Mutating an antibody Fv against a HicB-like antitoxin

The target is a HicB-like antitoxin domain-containing protein, with the sequence: MQKYLVIFEKADNNYSAYSPDIPGCIATGTTRKEAEKNIKEAINLHLEGLTSDGLPAPEPSSSTEYIEV

The starting Fv, with heavy (HC) and light (LC) chains each numbered sequentially, is: VH: QVQLVQSGAEVKKPGASVKVSCKASGYTSTGYLIHWVRQAPGQGLEWMGYISAYSGSASYHQNFKDRVTMTRDTSISTAYMELSRLRSDDTAVYYCARMDLEYYDSYTMDIWGQGTTVTVSS VL: DIVMSQSPSSLSASVGDRVTITCKSSQSILIVGLKIHLLAWYQQKPGKSPKLLIYWASDRASGVPDRFSGSGSGTDFTLTISSLQPEDFATYYCQQGWDTYTFGQGTKLEIK

Every structure and effect here is predicted, and nothing comes from measured binding.

HC Tyr103 hydrogen-bonds to target His46 and Asp53, and the LC Gly33 backbone to target Glu9. Is predicted binding enhanced by mutating HC tyrosine 103 to glutamate and LC glycine 33 to threonine?

Result: No, it is diminished. LC Thr33 adds hydrogen bonds to target Glu9 and Tyr18, but HC Glu103 loses contact, perhaps repelled by target Asp53.

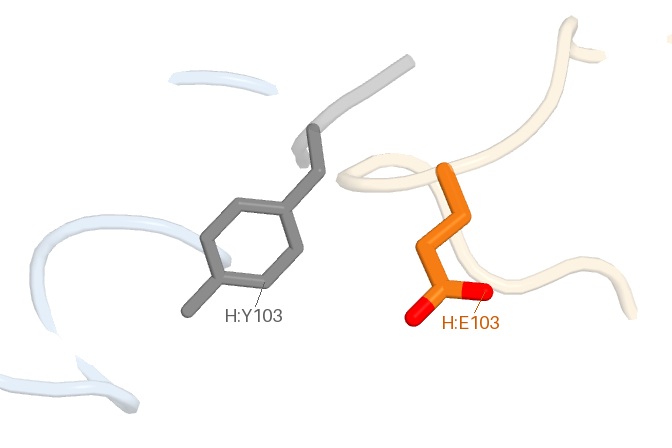
HC tyrosine 103 to glutamate, with old side chains gray, new ones orange and target residues, when near enough to draw, blue. Throughout, dashed lines are the polar contacts of just the one model drawn; the text goes by what most predictions agree on, which may be fewer bonds.

HC Leu101 rests on target Leu45, and the LC Val32 backbone bonds to target Glu9. Would HC leucine 101 to tyrosine with LC valine 32 to lysine be a step backward?

Result: No, a predicted step forward, and this becomes the parent sequence. HC Tyr101 spreads over target Leu45, His46, Gly49 and Leu50 and bonds to Asp53. Covering more helix may help, though neither mutation is tested alone.

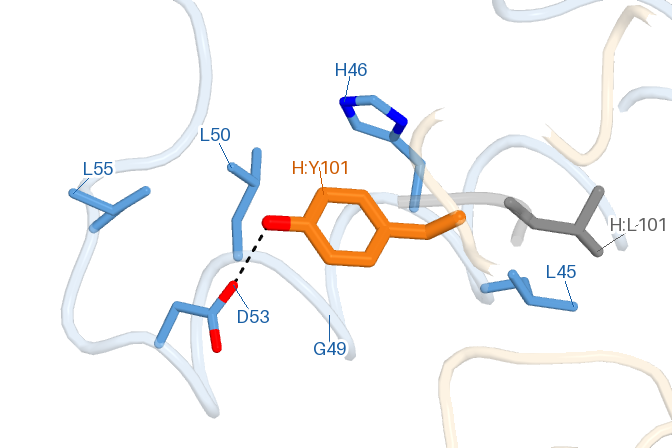
HC leucine 101 to tyrosine, beside target Leu45, His46, Gly49, Leu50 and Asp53.

HC Ser55 bonds to target Glu41, while LC Ile31 and Leu34 cover target Tyr18 and Ile26. Could HC serine 55 to asparagine, LC isoleucine 31 to serine and LC leucine 34 to methionine cost the binder some grip?

Result: Yes, the modelled grip loosens greatly. HC Asn55 and LC Met34 preserve the old contacts, but LC Ser31 hardly reaches the target, probably leaving hydrophobic surface uncovered.

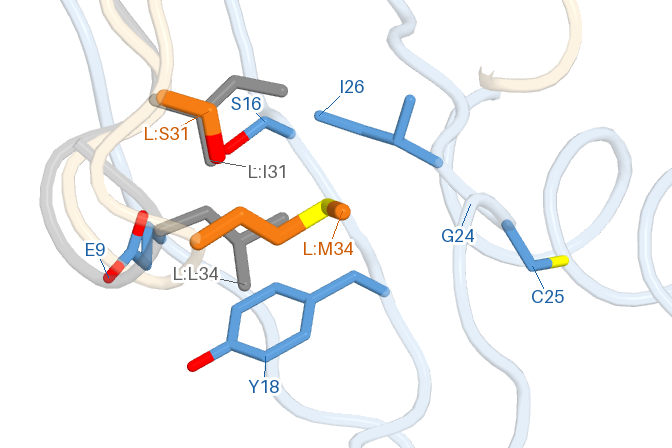
LC leucine 34 to methionine and isoleucine 31 to serine, near target Ser16, Tyr18 and Ile26.

HC Tyr27 and Ser57 make no lasting target contact. Does the variant with HC tyrosine 27 to asparagine and serine 57 to isoleucine gain or lose affinity against the parent sequence?

Result: It loses predicted affinity. HC Ile57 only grazes target Glu41, and HC Asp105 leaves target Ile26. These small changes do not clearly explain the loss.

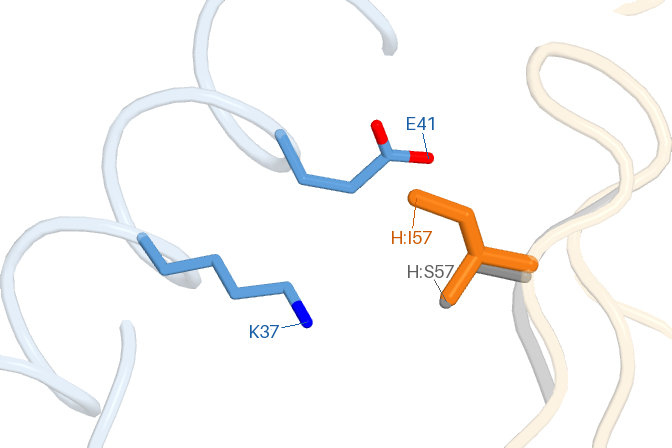
HC serine 57 to isoleucine, near target Lys37 and Glu41.

HC Tyr32 brushes target Leu45, and HC Tyr54 lies against target Asn44 and Glu48. Is binding enhanced by HC tyrosine 32 to valine and tyrosine 54 to lysine?

Result: No, computed binding is diminished. HC Lys54 forms a salt bridge with target Glu48, but HC Ser55 loses its hydrogen bond and HC Tyr101 some packing, which may outweigh the new charge pair.

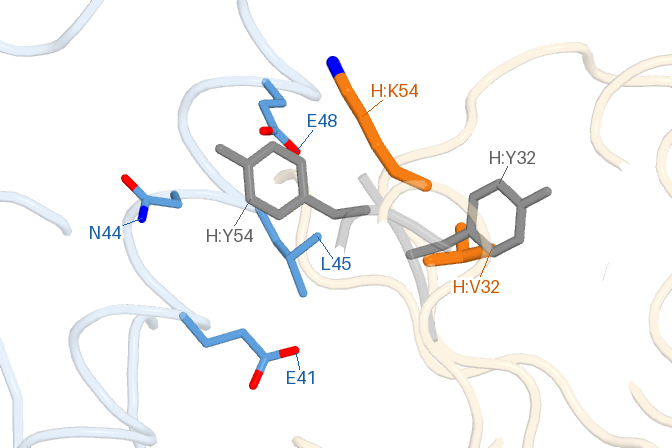
HC tyrosine 54 to lysine and tyrosine 32 to valine, with target Asn44, Leu45 and Glu48.

HC Tyr107 touches target Ala27, and LC Gly33 bonds to target Glu9. Would HC tyrosine 107 to serine with LC glycine 33 to methionine be a step backward?

Result: No, the prediction is more like standing still, and the parent sequence stays. LC Met33 nestles against target Ile7, Glu9 and Tyr18 while HC Ser107 loses contact, so the effects may cancel.

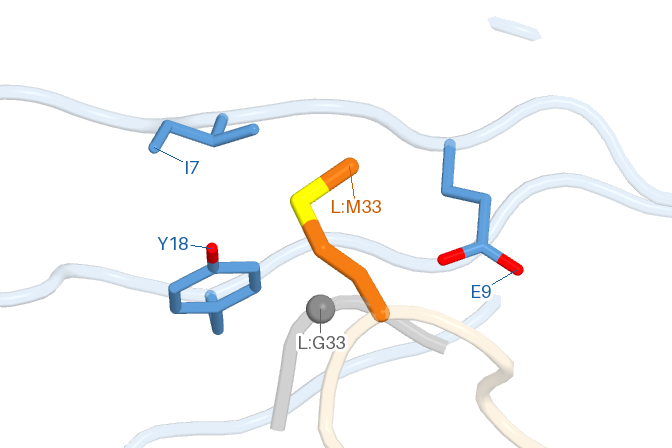
LC glycine 33 to methionine, with target Ile7, Glu9 and Tyr18.

HC Ser29 and Tyr32 only skim the target helix, and HC Ser57 stays clear. Could HC serine 29 to valine, tyrosine 32 to isoleucine and serine 57 to aspartate cost some grip?

Result: No, the expected grip stays about as before, and none is kept. HC Asp57 nears the like charge of target Glu41, but these positions seem too peripheral for the changes to matter much.

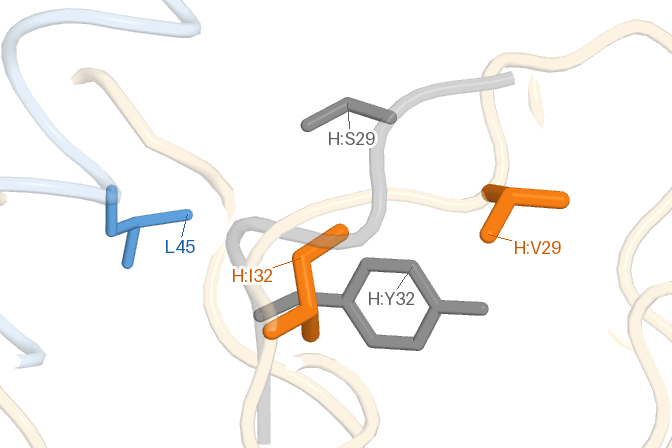
HC serine 29 to valine and tyrosine 32 to isoleucine, with target Leu45.

HC Tyr101 covers the target helix, and LC Trp98 sits on target Ala11, Asn14, Ser16 and Thr28. Is affinity gained or lost with HC tyrosine 101 to histidine and LC tryptophan 98 to phenylalanine?

Result: Predicted affinity is gained, and both join the parent sequence. HC His101 makes little contact, but LC Phe98 keeps the packing and adds a backbone hydrogen bond to target Asn14. The smaller ring may seat its loop better.

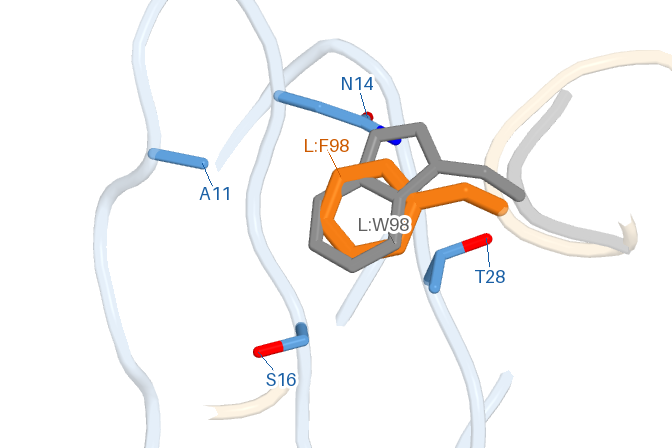
LC tryptophan 98 to phenylalanine, among target Ala11, Asn14, Ser16 and Thr28.

HC Asp100 and His101 have little or no target contact, whereas LC Phe98 bonds to target Asn14 and Thr28. Is binding enhanced by HC aspartate 100 to glutamate, HC histidine 101 to phenylalanine and LC phenylalanine 98 to tryptophan?

Result: No, modelled binding is sharply diminished. HC Phe101 reaches target Ala42 and Leu45, but the LC loses hydrogen bonds to target Asn13 and Asn14, suggesting that this target loop matters.

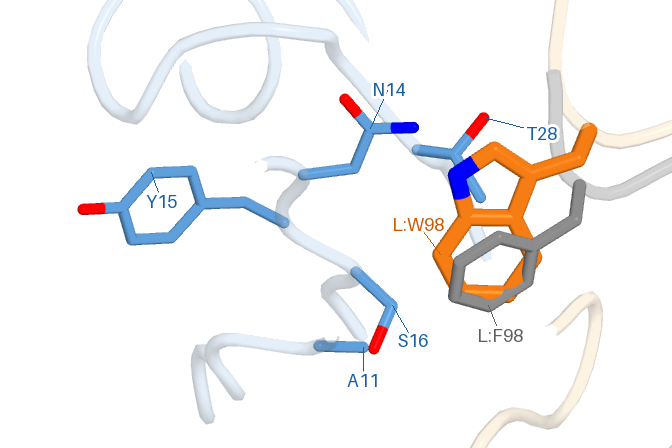
LC phenylalanine 98 to tryptophan, among target Ala11, Asn14, Ser16 and Thr28.

HC Tyr32 brushes target Leu45, LC Ile31 covers target Ser16, Tyr18 and Ile26, and LC Gly33 bonds to target Glu9. Would HC tyrosine 32 to leucine, LC isoleucine 31 to valine and LC glycine 33 to serine be a step backward?

Result: Yes, predicted binding worsens greatly. LC Val31 retains only target Ser16, while HC Leu32 and LC Ser33 gain contacts. No single cause is clear.

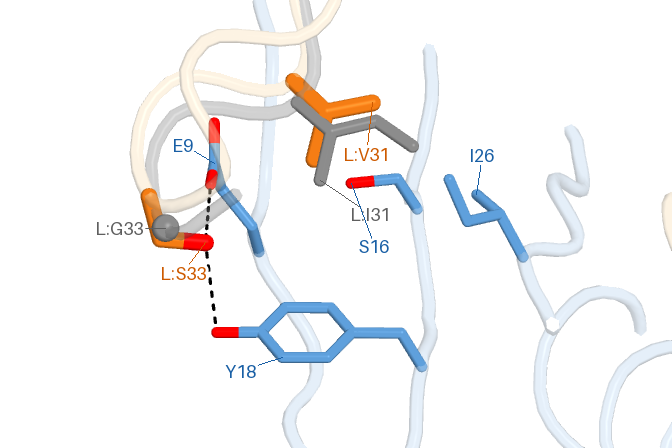
LC isoleucine 31 to valine and glycine 33 to serine, near target Glu9, Ser16 and Tyr18.

LC Ile31 lies on the target's strands, and LC Asp99 grazes target Asn14 and Thr30. Could LC isoleucine 31 to phenylalanine and aspartate 99 to methionine cost some grip?

Result: Yes, the computed grip loosens markedly. Both side chains touch more target, yet their LC neighbours lose hydrogen bonds to target Glu9 and Asn13 and packing against Ile26. Extra bulk may displace the loop.

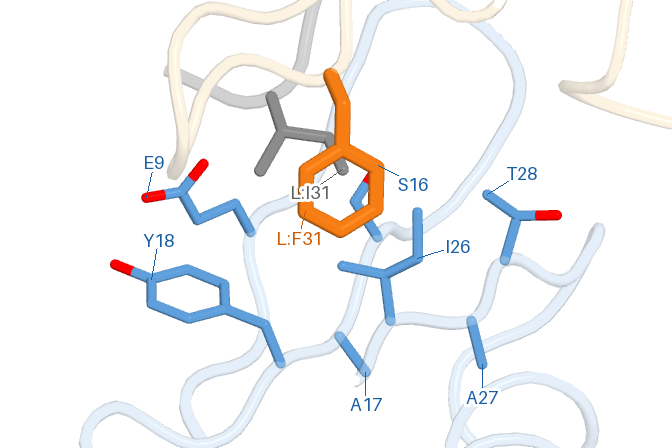
LC isoleucine 31 to phenylalanine, with target Ser16, Tyr18, Ile26 and Thr28.

HC Gly31 skims the target helix, and LC Ile31 meets target Ser16, Tyr18 and Ile26. Does HC glycine 31 to leucine with LC isoleucine 31 to asparagine gain or lose affinity?

Result: It loses much predicted affinity. HC Leu31 finds no partner. LC Asn31 bonds to target Ser16 but leaves Ile26, and an amide probably suits this hydrophobic patch poorly.

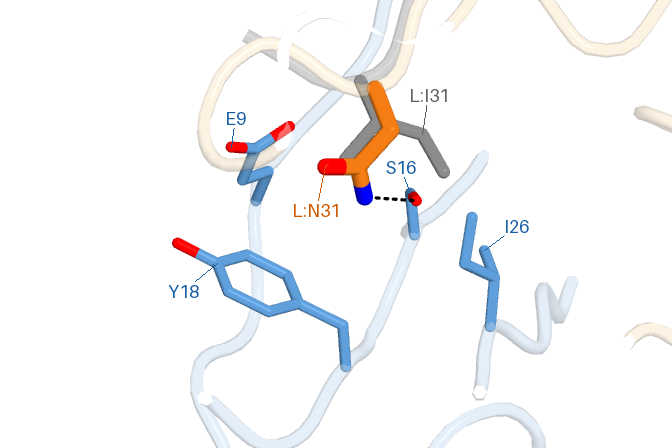
LC isoleucine 31 to asparagine, near target Ser16, Tyr18 and Ile26.

HC Glu102 and Tyr107 now lack stable target contacts, while LC Ile31 covers the same patch. Is binding enhanced by HC glutamate 102 to arginine, HC tyrosine 107 to glutamine and LC isoleucine 31 to valine?

Result: Yes, predicted binding is enhanced, and all three enter the parent sequence. HC Gln107 bonds to the target Ile26 backbone, HC His101 bonds to target Asp53, and LC Val31 rests on target Tyr18. HC Arg102 has no firm contact, but its charge may suit the acidic helix.

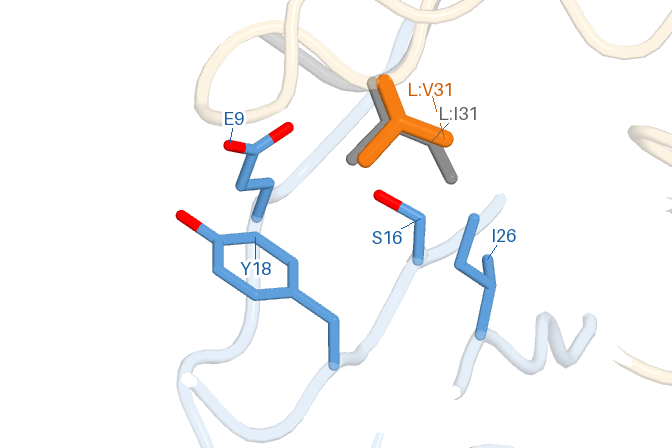
LC isoleucine 31 to valine, near target Ser16, Tyr18 and Ile26.

HC Asp105 lies against target Gly24 and Cys25, and LC Asp99 against target Asn14. Would HC aspartate 105 to threonine with LC aspartate 99 to asparagine be a step backward?

Result: Yes, expected binding worsens. LC Asn99 keeps its contact, but HC Thr105 scarcely reaches target Gly24, so a branched side chain may fit less well.

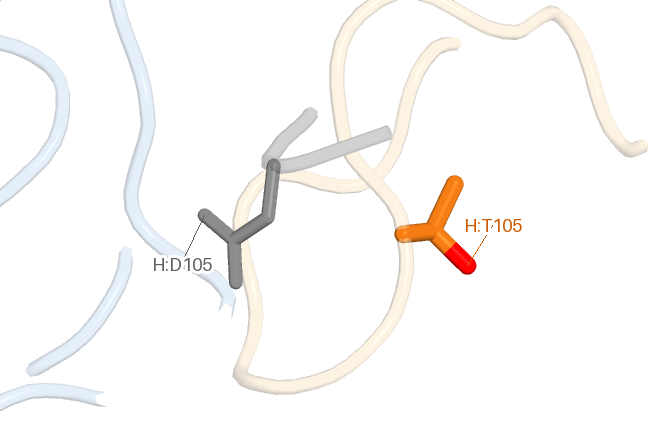
HC aspartate 105 to threonine, with no target residue near enough to draw.

HC His101 bonds to target Asp53, and LC Phe98 and Asp99 meet target Asn14. Could HC histidine 101 to serine, LC phenylalanine 98 to tyrosine and LC aspartate 99 to tyrosine cost some grip?

Result: Yes, the modelled grip loosens severely. HC Ser101 touches only target Leu45. Both tyrosines contact the target, but hydrogen bonds to target Asn13 and Asn14 vanish again, possibly through crowding.

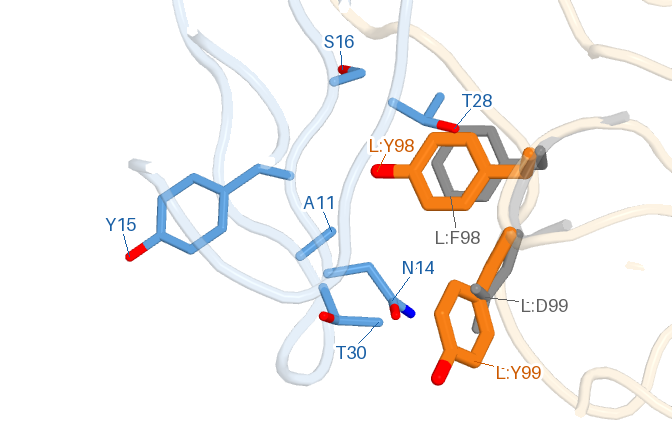
LC phenylalanine 98 and aspartate 99, each to tyrosine, with target Asn14, Ser16, Thr28 and Thr30.

HC Tyr104 bonds to the target Asn38 backbone and covers Ala42 and Leu45, while LC Gly33 bonds to target Glu9. Is affinity gained or lost with HC tyrosine 104 to phenylalanine and LC glycine 33 to arginine?

Result: Much computed affinity is lost. HC Phe104, lacking the hydroxyl, shifts to target Gly24, and LC Arg33 trades its bond for contact with target Tyr18. Leaving the helix or losing target Glu9 could each contribute.

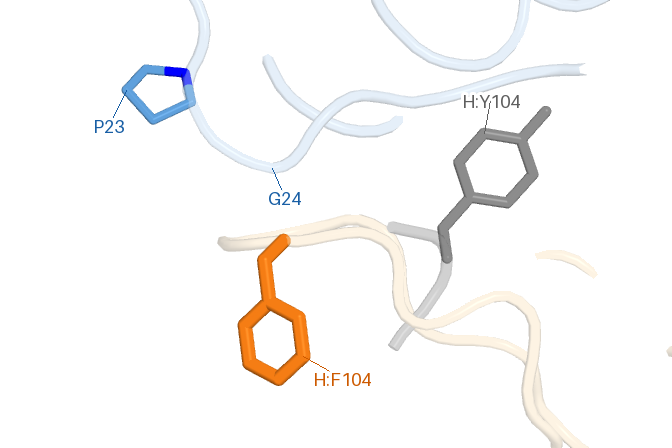
HC tyrosine 104 to phenylalanine, near target Pro23 and Gly24.

HC Tyr104 holds the target helix, and LC Trp56 touches target Gly24. Is binding enhanced by HC tyrosine 104 to isoleucine and LC tryptophan 56 to arginine?

Result: No, predicted binding is essentially unaltered, and the parent sequence stays. LC Arg56 loses contact, while HC Ile104 remains on target Leu45, suggesting that the tyrosine's hydrogen bond is dispensable.

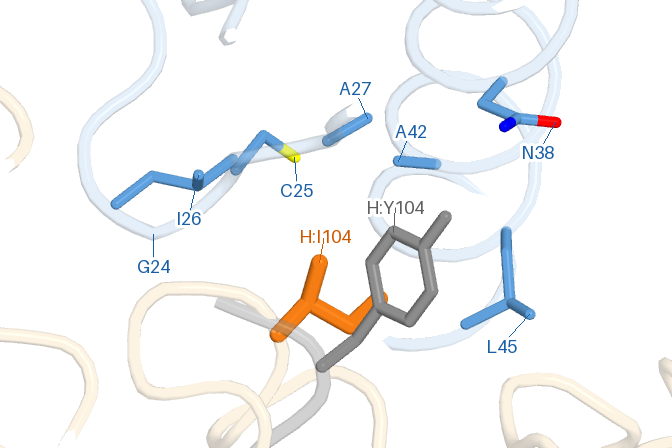
HC tyrosine 104 to isoleucine, with target Asn38, Ala42 and Leu45.

LC Gln27 bonds to target Asn13, and LC Leu34 covers target Tyr18 and Ile26. Would LC glutamine 27 to glycine and leucine 34 to phenylalanine be a step backward?

Result: Yes, modelled binding worsens greatly. LC Phe34 keeps both partners, but the bond to target Asn13 disappears, and glycine may also slacken the loop.

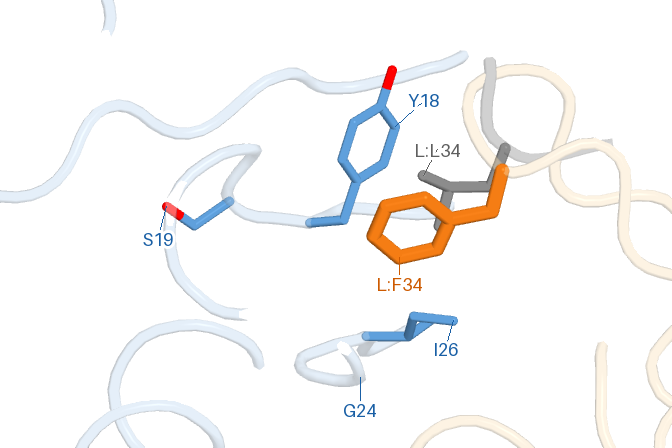
LC leucine 34 to phenylalanine, beside target Tyr18 and Ile26.

The best design, predicted to bind far better than the start, carries HC His101, Arg102 and Gln107 with LC Val31, Lys32 and Phe98: VH: QVQLVQSGAEVKKPGASVKVSCKASGYTSTGYLIHWVRQAPGQGLEWMGYISAYSGSASYHQNFKDRVTMTRDTSISTAYMELSRLRSDDTAVYYCARMDHRYYDSQTMDIWGQGTTVTVSS VL: DIVMSQSPSSLSASVGDRVTITCKSSQSILVKGLKIHLLAWYQQKPGKSPKLLIYWASDRASGVPDRFSGSGSGTDFTLTISSLQPEDFATYYCQQGFDTYTFGQGTKLEIK

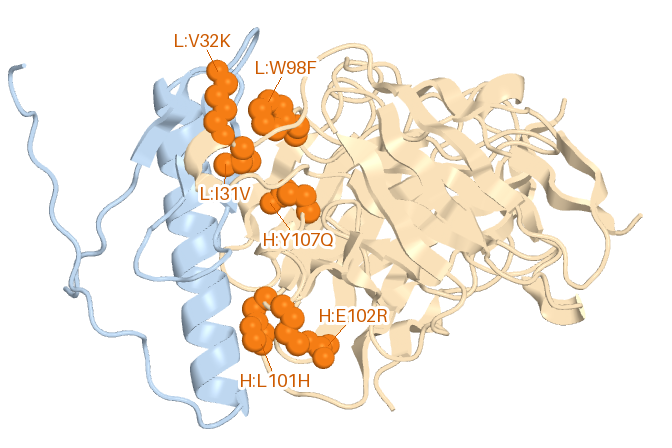
The final complex, with the target pale blue, the binder pale orange and mutated side chains as orange spheres.

Because mutations come in groups, preferences at single positions are inferences. On the target's strands, the predictions favor medium aliphatic side chains at LC 31 and 34 over target Tyr18 and Ile26, with backbone bonds from LC 32 and 33 to target Glu9. They also favor LC Gln27 and Phe98 bonding to target Asn13 and Asn14; every step that loses the Asn13 bond fares far worse.

Along the target helix, they favor HC Tyr54, a ring at HC 101 that can hydrogen-bond to target Asp53, and hydrophobic contact from HC 104 to target Leu45. HC Asp105 and Gln107 suit target Gly24 through Ile26. The predictions argue against polar or aromatic residues at LC 31, bulk at LC 99 and acidic residues near target Asp53. Added contact is a poor trade when it costs the LC its existing hydrogen bonds.